The chemical problem at this site was a greasy surface with charged edges. A methionine, a tryptophan, prolines and several small aliphatic side chains offered a binder little but shape and hydrophobic contact, while acidic residues and a lysine around them demanded suitably charged or polar partners. The target was a bacterial JAB domain-containing protein, and the binder was a nanobody. Everything here was computed, not measured: the structures are models, and each verdict on binding is a prediction drawn from how favorable the modeled interface looked.

Target sequence: MKDLFDYYEGEQERCGLIIDGAIFETPNVHPDPKEGFEIDAADVVRYIDQIEGIWHTHPGASSVLSGADKAYMEMWPDVSHFIVGLEGITEYKVENGVVLDANHIPR

Starting nanobody, the first parent sequence: DVQLQESGGGLVQAGGSLRLSCAASGSLSDYDHVGWWRQAPGKEREFVARILGGLVPVLADSVKGRFTISIDSAENTLALQMNRLKPEDTAVYYCFAYKYRFYWGQGTQVTVSS

Computed backbone of the complex, before any changes:
């Protein structure tokens, strides 16, 4: 997943899906995209059985999850979560209801 | 902002069943995710179940095969059917709706006795 670094650009959060091992960017439909991300539910439903991961970027910040990120990840226990930050990419997984650091890819 | 009100909690014997309901002040179809969280005394909150886009249920591993989540769009209510209840299911159960941010109900207590 180090190709996610290619999406670390601009001042707004970017987001998307991992489908069949490939990065798929989706429009960030959050009303304040500098402060958060939202993937349109229609895109999520369309690909629901194929989603392996969900990713987003933290412009100007680290790959450490926020409280909002943690709550979002808890709703998605069956996929990998990737945050792209200044220092690298952190993969999070949900195991037994707990969000855990699963991997880190340094820049 | 949507207001959410849970009902149907109570005391039940282990192995029993209980059905929670959540009424909403606005259309649940306006939200990307609607579902249930729970919090046991002295523990962090725990995701239980949600429906994505009004169609696709997702359940936590701890409740898969025992709980069923559904929406009644005509009644604009969200339900959680809980079967084969265990003492570790004892918690306050919160209805939630999500679009850009979380909206929470006030909670309903479920107590499972051995």

Both chains are numbered sequentially from the first residue shown, so the nanobody numbers do not follow an antibody scheme. In the starting model, the target's M75 lay at the center, touched by the binder's H33 from CDR1, W37 and F47 from the framework, R50 from CDR2, and F96, Y98 and F102 from CDR3. Around it, binder residues E44, R45 and K64 formed salt bridges with target residues K70, E74 and D78. Two binder acids sat near target acids: D32 by E38, and D61 by D78.

The first mutant was F102P, in CDR3. It underperformed the parent sequence in silico by a wide margin, and the parent was kept. F102 had rested against the target's A71 and M75. The model gave no trustworthy placement for P102, so its contacts cannot be described. The likely cost was the loss of a large aromatic side chain from a hydrophobic spot, since proline is much smaller.

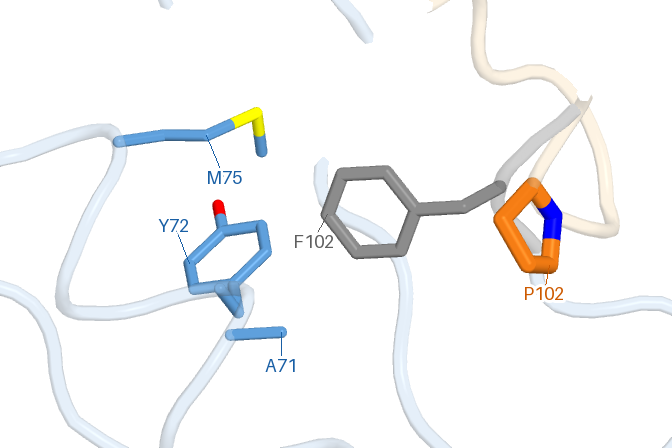
Close-up of F102P laid onto the earlier design's pose, with the old side chain in gray, the new one in orange and target residues A71, Y72 and M75 in blue. In every panel, a dashed line is a polar contact in that particular model; some don't hold up in repeat predictions, and the text doesn't count them.

Y100F, also in CDR3, removed only a hydroxyl group. Its predicted binding was essentially unchanged, so the parent sequence stayed in place. Y100 had lain against H30, P31 and E38 of the target, and F100 kept all three contacts. The hydroxyl seemed to contribute little here, which fits the absence of any hydrogen bond from Y100 in the parent model.

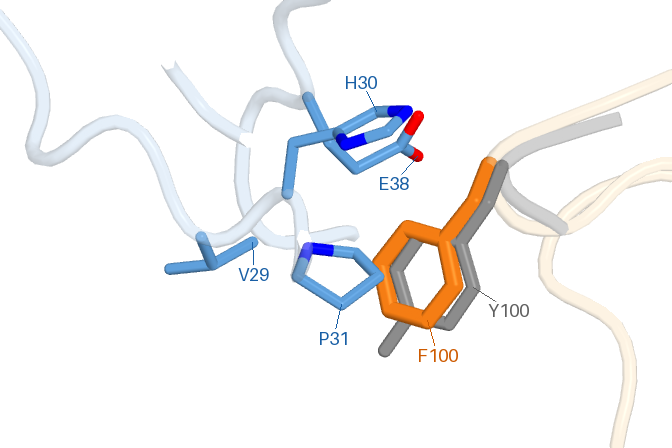
Close-up of Y100F with target residues V29, H30, P31 and E38.

The next mutant, F96W, exchanged one aromatic side chain in CDR3 for a larger one. It was a far poorer predicted binder, and F96 was retained. In the parent, F96 packed against the target's M75. No reliable pose emerged for W96, so its new surroundings are unknown. The extra bulk of tryptophan may have been hard to fit at this position, even though its chemistry is also aromatic and largely hydrophobic.

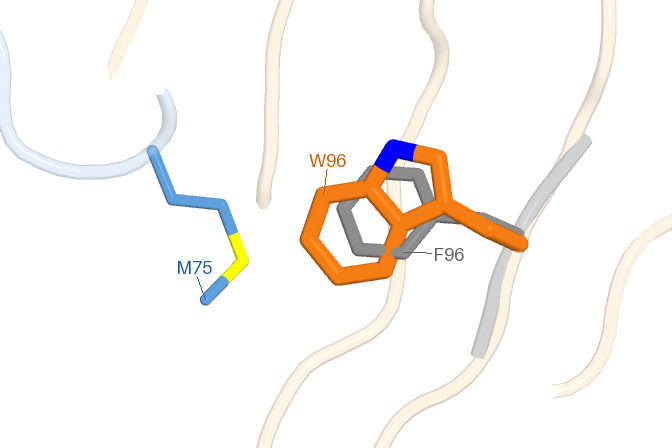
Close-up of F96W laid onto the earlier design's pose, with target residue M75.

F102I returned to the position beside A71 and M75, this time with a branched aliphatic side chain. The mutation is expected to hurt binding badly, and it was not carried forward. As with proline, the model could not settle on a dependable arrangement for the new residue. Isoleucine is hydrophobic, so greasiness alone was apparently not enough; the size or flatness of the phenylalanine ring probably mattered too.

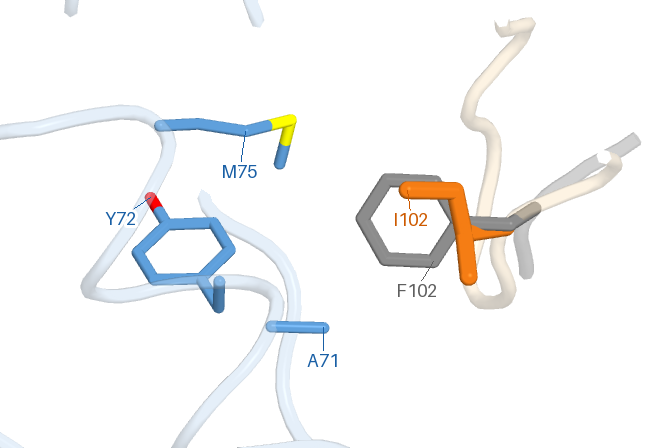
Close-up of F102I with target residues A71, Y72 and M75.

V56I added a single methylene group in CDR2. The mutant is predicted to improve binding, and it became the new parent sequence. V56 had made only marginal contact with the target's I48, whereas I56 packed against both V45 and I48. A slightly longer hydrophobic side chain facing two aliphatic ones offers a simple explanation: more nonpolar surface was buried without introducing any polar group.

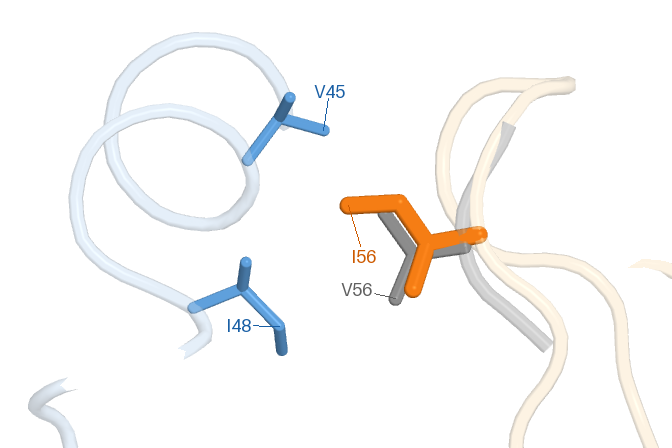
Close-up of V56I with target residues V45 and I48.

In CDR1, D32M replaced an acid with a flexible hydrophobic residue. This was a predicted loss, so D32 remained in the parent sequence. D32 had touched the target's A41 while sitting near the like-charged E38. M32 removed that unfavorable pairing, kept A41 and added V44, while the binder's H33 gained contact with W76. On paper, those changes look helpful. The listed contacts therefore do not explain the poorer result.

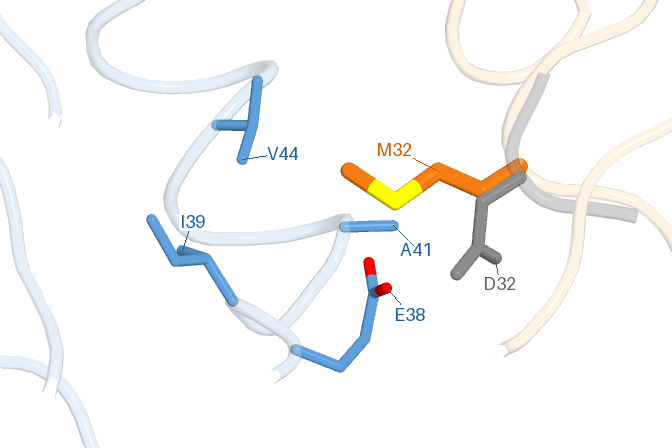
Close-up of D32M with target residues E38, I39, A41 and V44.

D32E tested the same position with its negative charge preserved and its side chain lengthened. It matched the parent sequence in predicted binding and was not adopted. E32 still packed against the target's A41 and still lay near E38, and H33 again gained contact with W76. Retaining the acid appears to have been tolerable despite the nearby like charge, and the additional length brought no advantage.

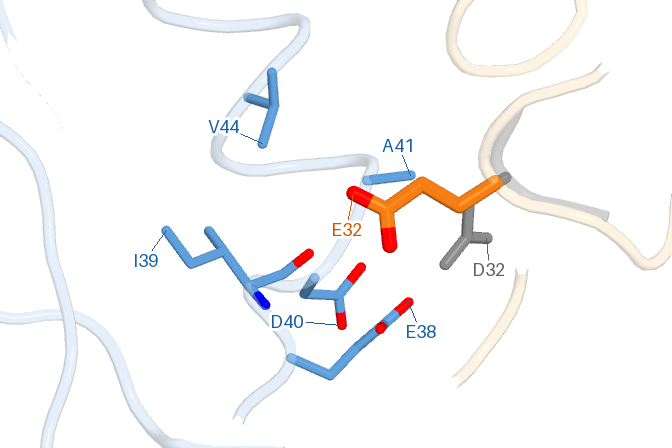
Close-up of D32E with target residues E38, I39, D40, A41 and V44.

L52I, in CDR2, swapped one aliphatic side chain for another of the same size but different branching. It outperformed the parent sequence in silico and was carried forward alongside I56. L52 had packed against V44, V45 and I48 of the target; I52 instead touched V44 and W76. The contact list became shorter, so it does not account for the gain. A better fit from the altered shape is possible, but it remains a guess.

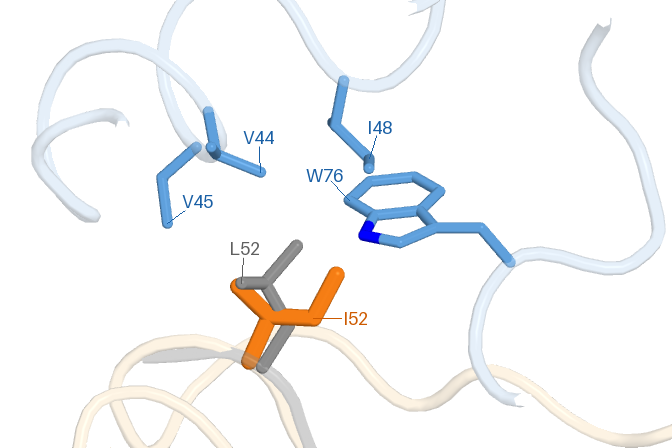
Close-up of L52I with target residues V44, V45, I48 and W76.

Y100L put an aliphatic side chain where phenylalanine had been tried earlier. Predicted binding fell sharply, and the parent sequence kept Y100. Oddly, L100 was still modeled against the same target residues as the tyrosine: H30, P31 and E38. The named contacts thus cannot explain the drop. One cautious inference is that leucine supplied neither an aromatic ring nor a polar group beside this mixed set of neighbors.

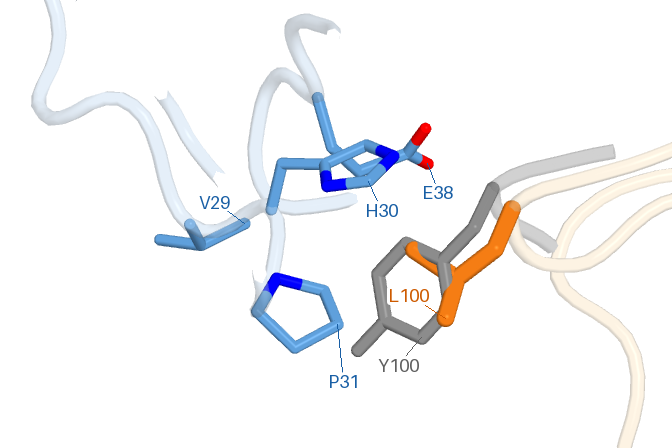
Close-up of Y100L with target residues V29, H30, P31 and E38.

F102I was then repeated in the updated parent sequence, which now contained I56 and I52. It again looked much worse than its parent, and F102 stayed. In this background F102 packed against A71, Y72 and M75 of the target, while I102 only grazed A71. The binder's W37 also lost its contact with M75. This time a usable pose showed what was missing: the smaller, nonaromatic side chain probably left part of the hydrophobic surface uncovered.

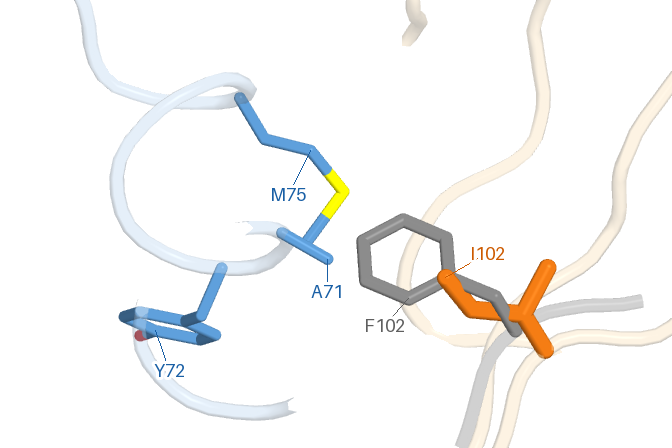
Close-up of F102I in the updated parent sequence with target residues A71, Y72 and M75.

Y100E introduced a negative charge in CDR3. The mutation is predicted to impair binding, so the tyrosine was kept. Y100 had touched the target's H30, P31 and E38. E100 retained packing only with P31, and although its backbone formed a hydrogen bond with E38, its acidic side chain also sat near that like-charged residue. Nearby, Y98 gave up its own hydrogen bond to E38. Charge repulsion is a plausible reason for the loss.

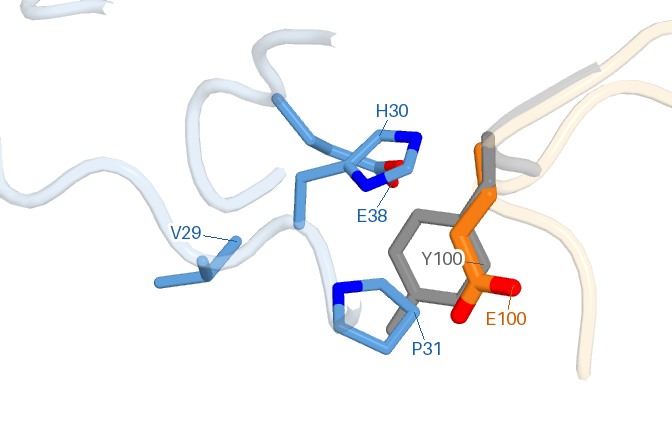
Close-up of Y100E with target residues V29, H30, P31 and E38.

V58Y placed a large aromatic side chain in CDR2. The result was a better predicted binder, and Y58 joined I56 and I52 in the parent sequence. V58 had made no lasting contact with the target, but Y58 packed against W76 and P77. An aromatic ring is well suited to neighbors such as tryptophan and proline, and here it was likely useful because it reached a surface that valine had left untouched.

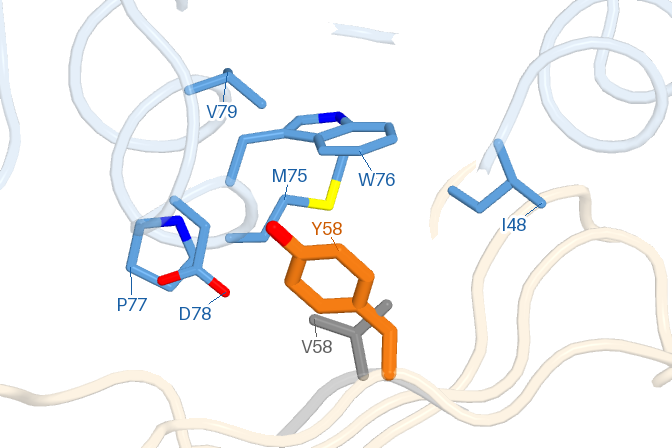
Close-up of V58Y with target residues I48, M75, W76, P77, D78 and V79.

Y100S cut the CDR3 tyrosine down to a small polar residue. No meaningful change in predicted binding followed, and the parent sequence was left as it was. S100 lost contact with the target's H30 and kept P31. It formed hydrogen bonds to E38 through both its backbone and its side chain, while Y98 lost its hydrogen bond and packing with that same glutamate. The new polar contacts may have offset the ones given up.

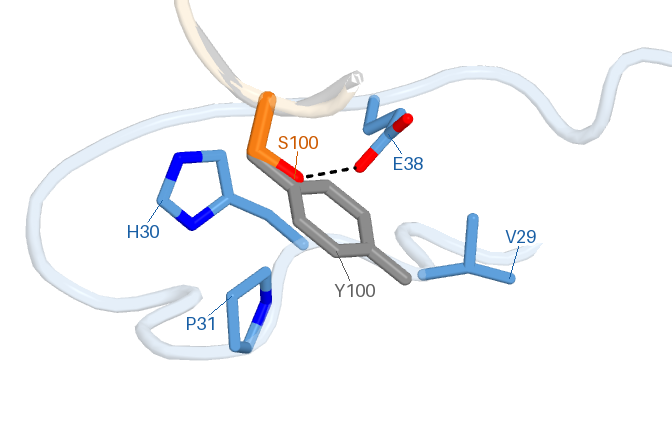
Close-up of Y100S with target residues V29, H30, P31 and E38.

The neighboring mutation, R101G, removed a long, positively charged side chain. Predicted binding held steady, and R101 was retained. Neither R101 nor G101 had a lasting contact with the target, which suits the neutral outcome. The binder's F96 did lose its packing against M75 in this model, yet that brought no visible penalty.

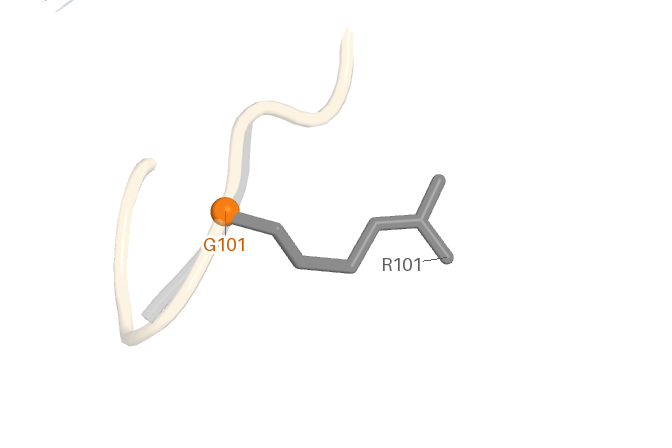
Close-up of R101G, with no target residue close enough to be drawn.

G53D added an acidic side chain in CDR2. This mutant was on a par with the parent sequence, so the glycine remained. G53 had only skimmed A41 and V45 of the target, while D53 packed against both. F96 again lost its contact with M75. The extra contact did not become a predicted gain, perhaps because a charged group has little to offer two small hydrophobic side chains.

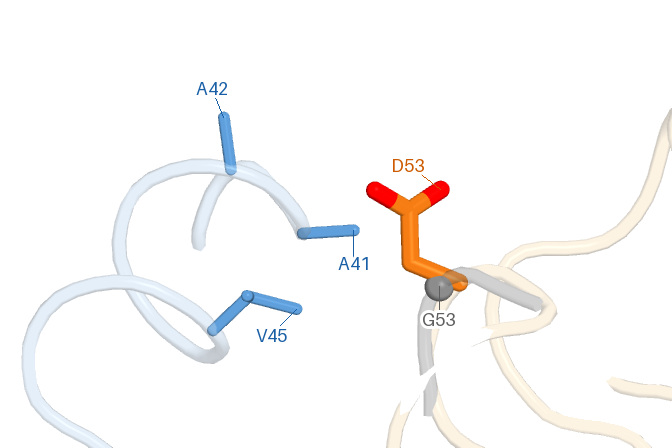
Close-up of G53D with target residues A41, A42 and V45.

F102L tried yet another aliphatic residue in place of the CDR3 phenylalanine. It is expected to hurt binding, though less severely than isoleucine or proline did, and F102 was kept. The parent's contacts with A71, Y72 and M75 shrank to a faint touch on A71. Elsewhere on the binder, W37 lost M75, Y58 lost P77 and Y98 lost its packing on E38. Losing the broad aromatic side chain probably weakened hydrophobic coverage here as well.

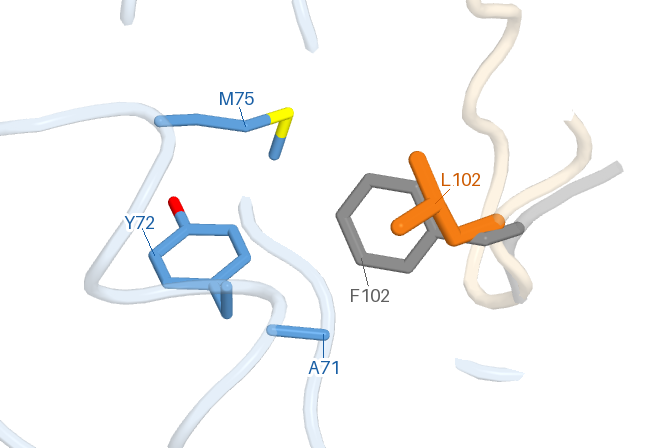
Close-up of F102L with target residues A71, Y72 and M75.

Y98I exchanged a CDR3 tyrosine for an aliphatic residue. Its predicted binding was drastically poorer, and the parent sequence was unchanged. Y98 had hydrogen-bonded to the target's E38 and packed against E38, Y72 and M75. I98 had no credible modeled pose, so its own contacts cannot be listed. Isoleucine can neither form a side-chain hydrogen bond nor supply an aromatic ring, and either deficit could have contributed.

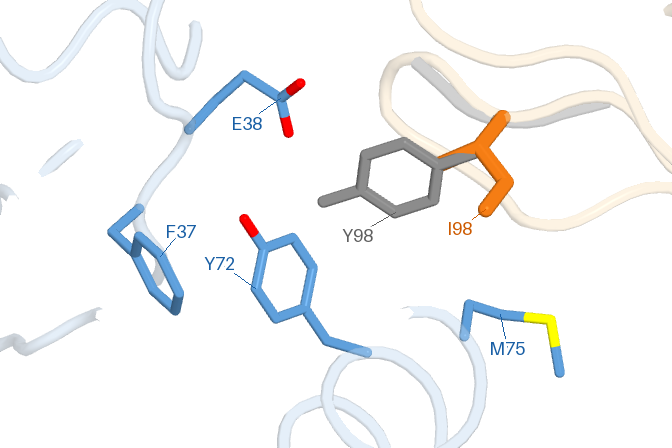
Close-up of Y98I with target residues F37, E38, Y72 and M75.

H33L, in CDR1, replaced a polar aromatic side chain with a purely aliphatic one. The computed outcome was a severe loss, and H33 stayed. H33 had packed against the target's M75, whereas L33 made only weak contact with M75 and W76. The disturbance spread: R50 lost its packing on both of those residues, and Y58 exchanged W76 for D78. Leucine apparently could not replace histidine's ring at this crowded spot, though the shifts around it prevent a cleaner explanation.

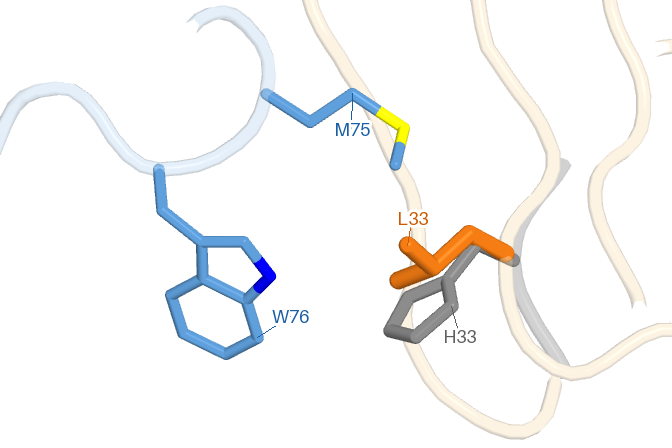
Close-up of H33L with target residues M75 and W76.

The overall best design was therefore the starting nanobody with V56I/L52I/V58Y, predicted to be far better than the original. All three mutations were in CDR2, and each had improved on its own parent sequence.

Final sequence: DVQLQESGGGLVQAGGSLRLSCAASGSLSDYDHVGWWRQAPGKEREFVARIIGGLIPYLADSVKGRFTISIDSAENTLALQMNRLKPEDTAVYYCFAYKYRFYWGQGTQVTVSS

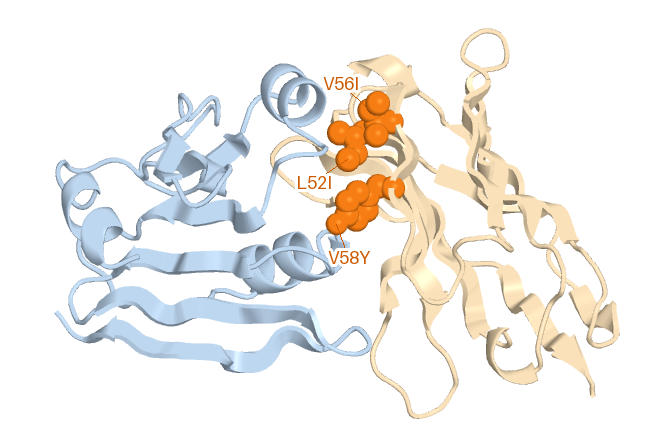
The whole final complex, with the target in pale blue, the binder in pale orange and the side chains that differ from the start shown as orange spheres.

What this target wanted, according to these predictions, was a hydrophobic and largely aromatic center held within a charged rim. At binder position 102, the predictions favor phenylalanine against A71, Y72 and M75; proline, isoleucine and leucine all fared worse. They also favor keeping F96, H33 and Y98, though each was tested with only one replacement. F96 deserves particular doubt: tryptophan fared badly there, yet two mutants lost the contact between F96 and M75 without a predicted penalty.

CDR2 was where improvement was found. Isoleucine at 56 suited V45 and I48, and tyrosine at 58 suited W76 and P77. Isoleucine at 52 was also favored, for reasons the contacts left unclear. Aspartate at 53 gained contact but no predicted advantage.

Position 100 was more permissive: tyrosine, phenylalanine and serine were about equal, while glutamate beside E38 was worse and leucine much worse. At 32, aspartate and glutamate were equivalent and methionine poorer, so a nearby like charge was not a sufficient reason to remove an acid. At 101, glycine did as well as arginine.

The rest of the interface was never varied, so its lessons rest on modeled contacts alone. These support keeping W37, F47 and R50 around M75, with E44 facing K70, R45 facing E74 and K64 facing D78. The main things to avoid are shrinking the aromatic side chain at 102, adding an acid at 100 near E38, and assuming that more contacts must mean stronger predicted binding.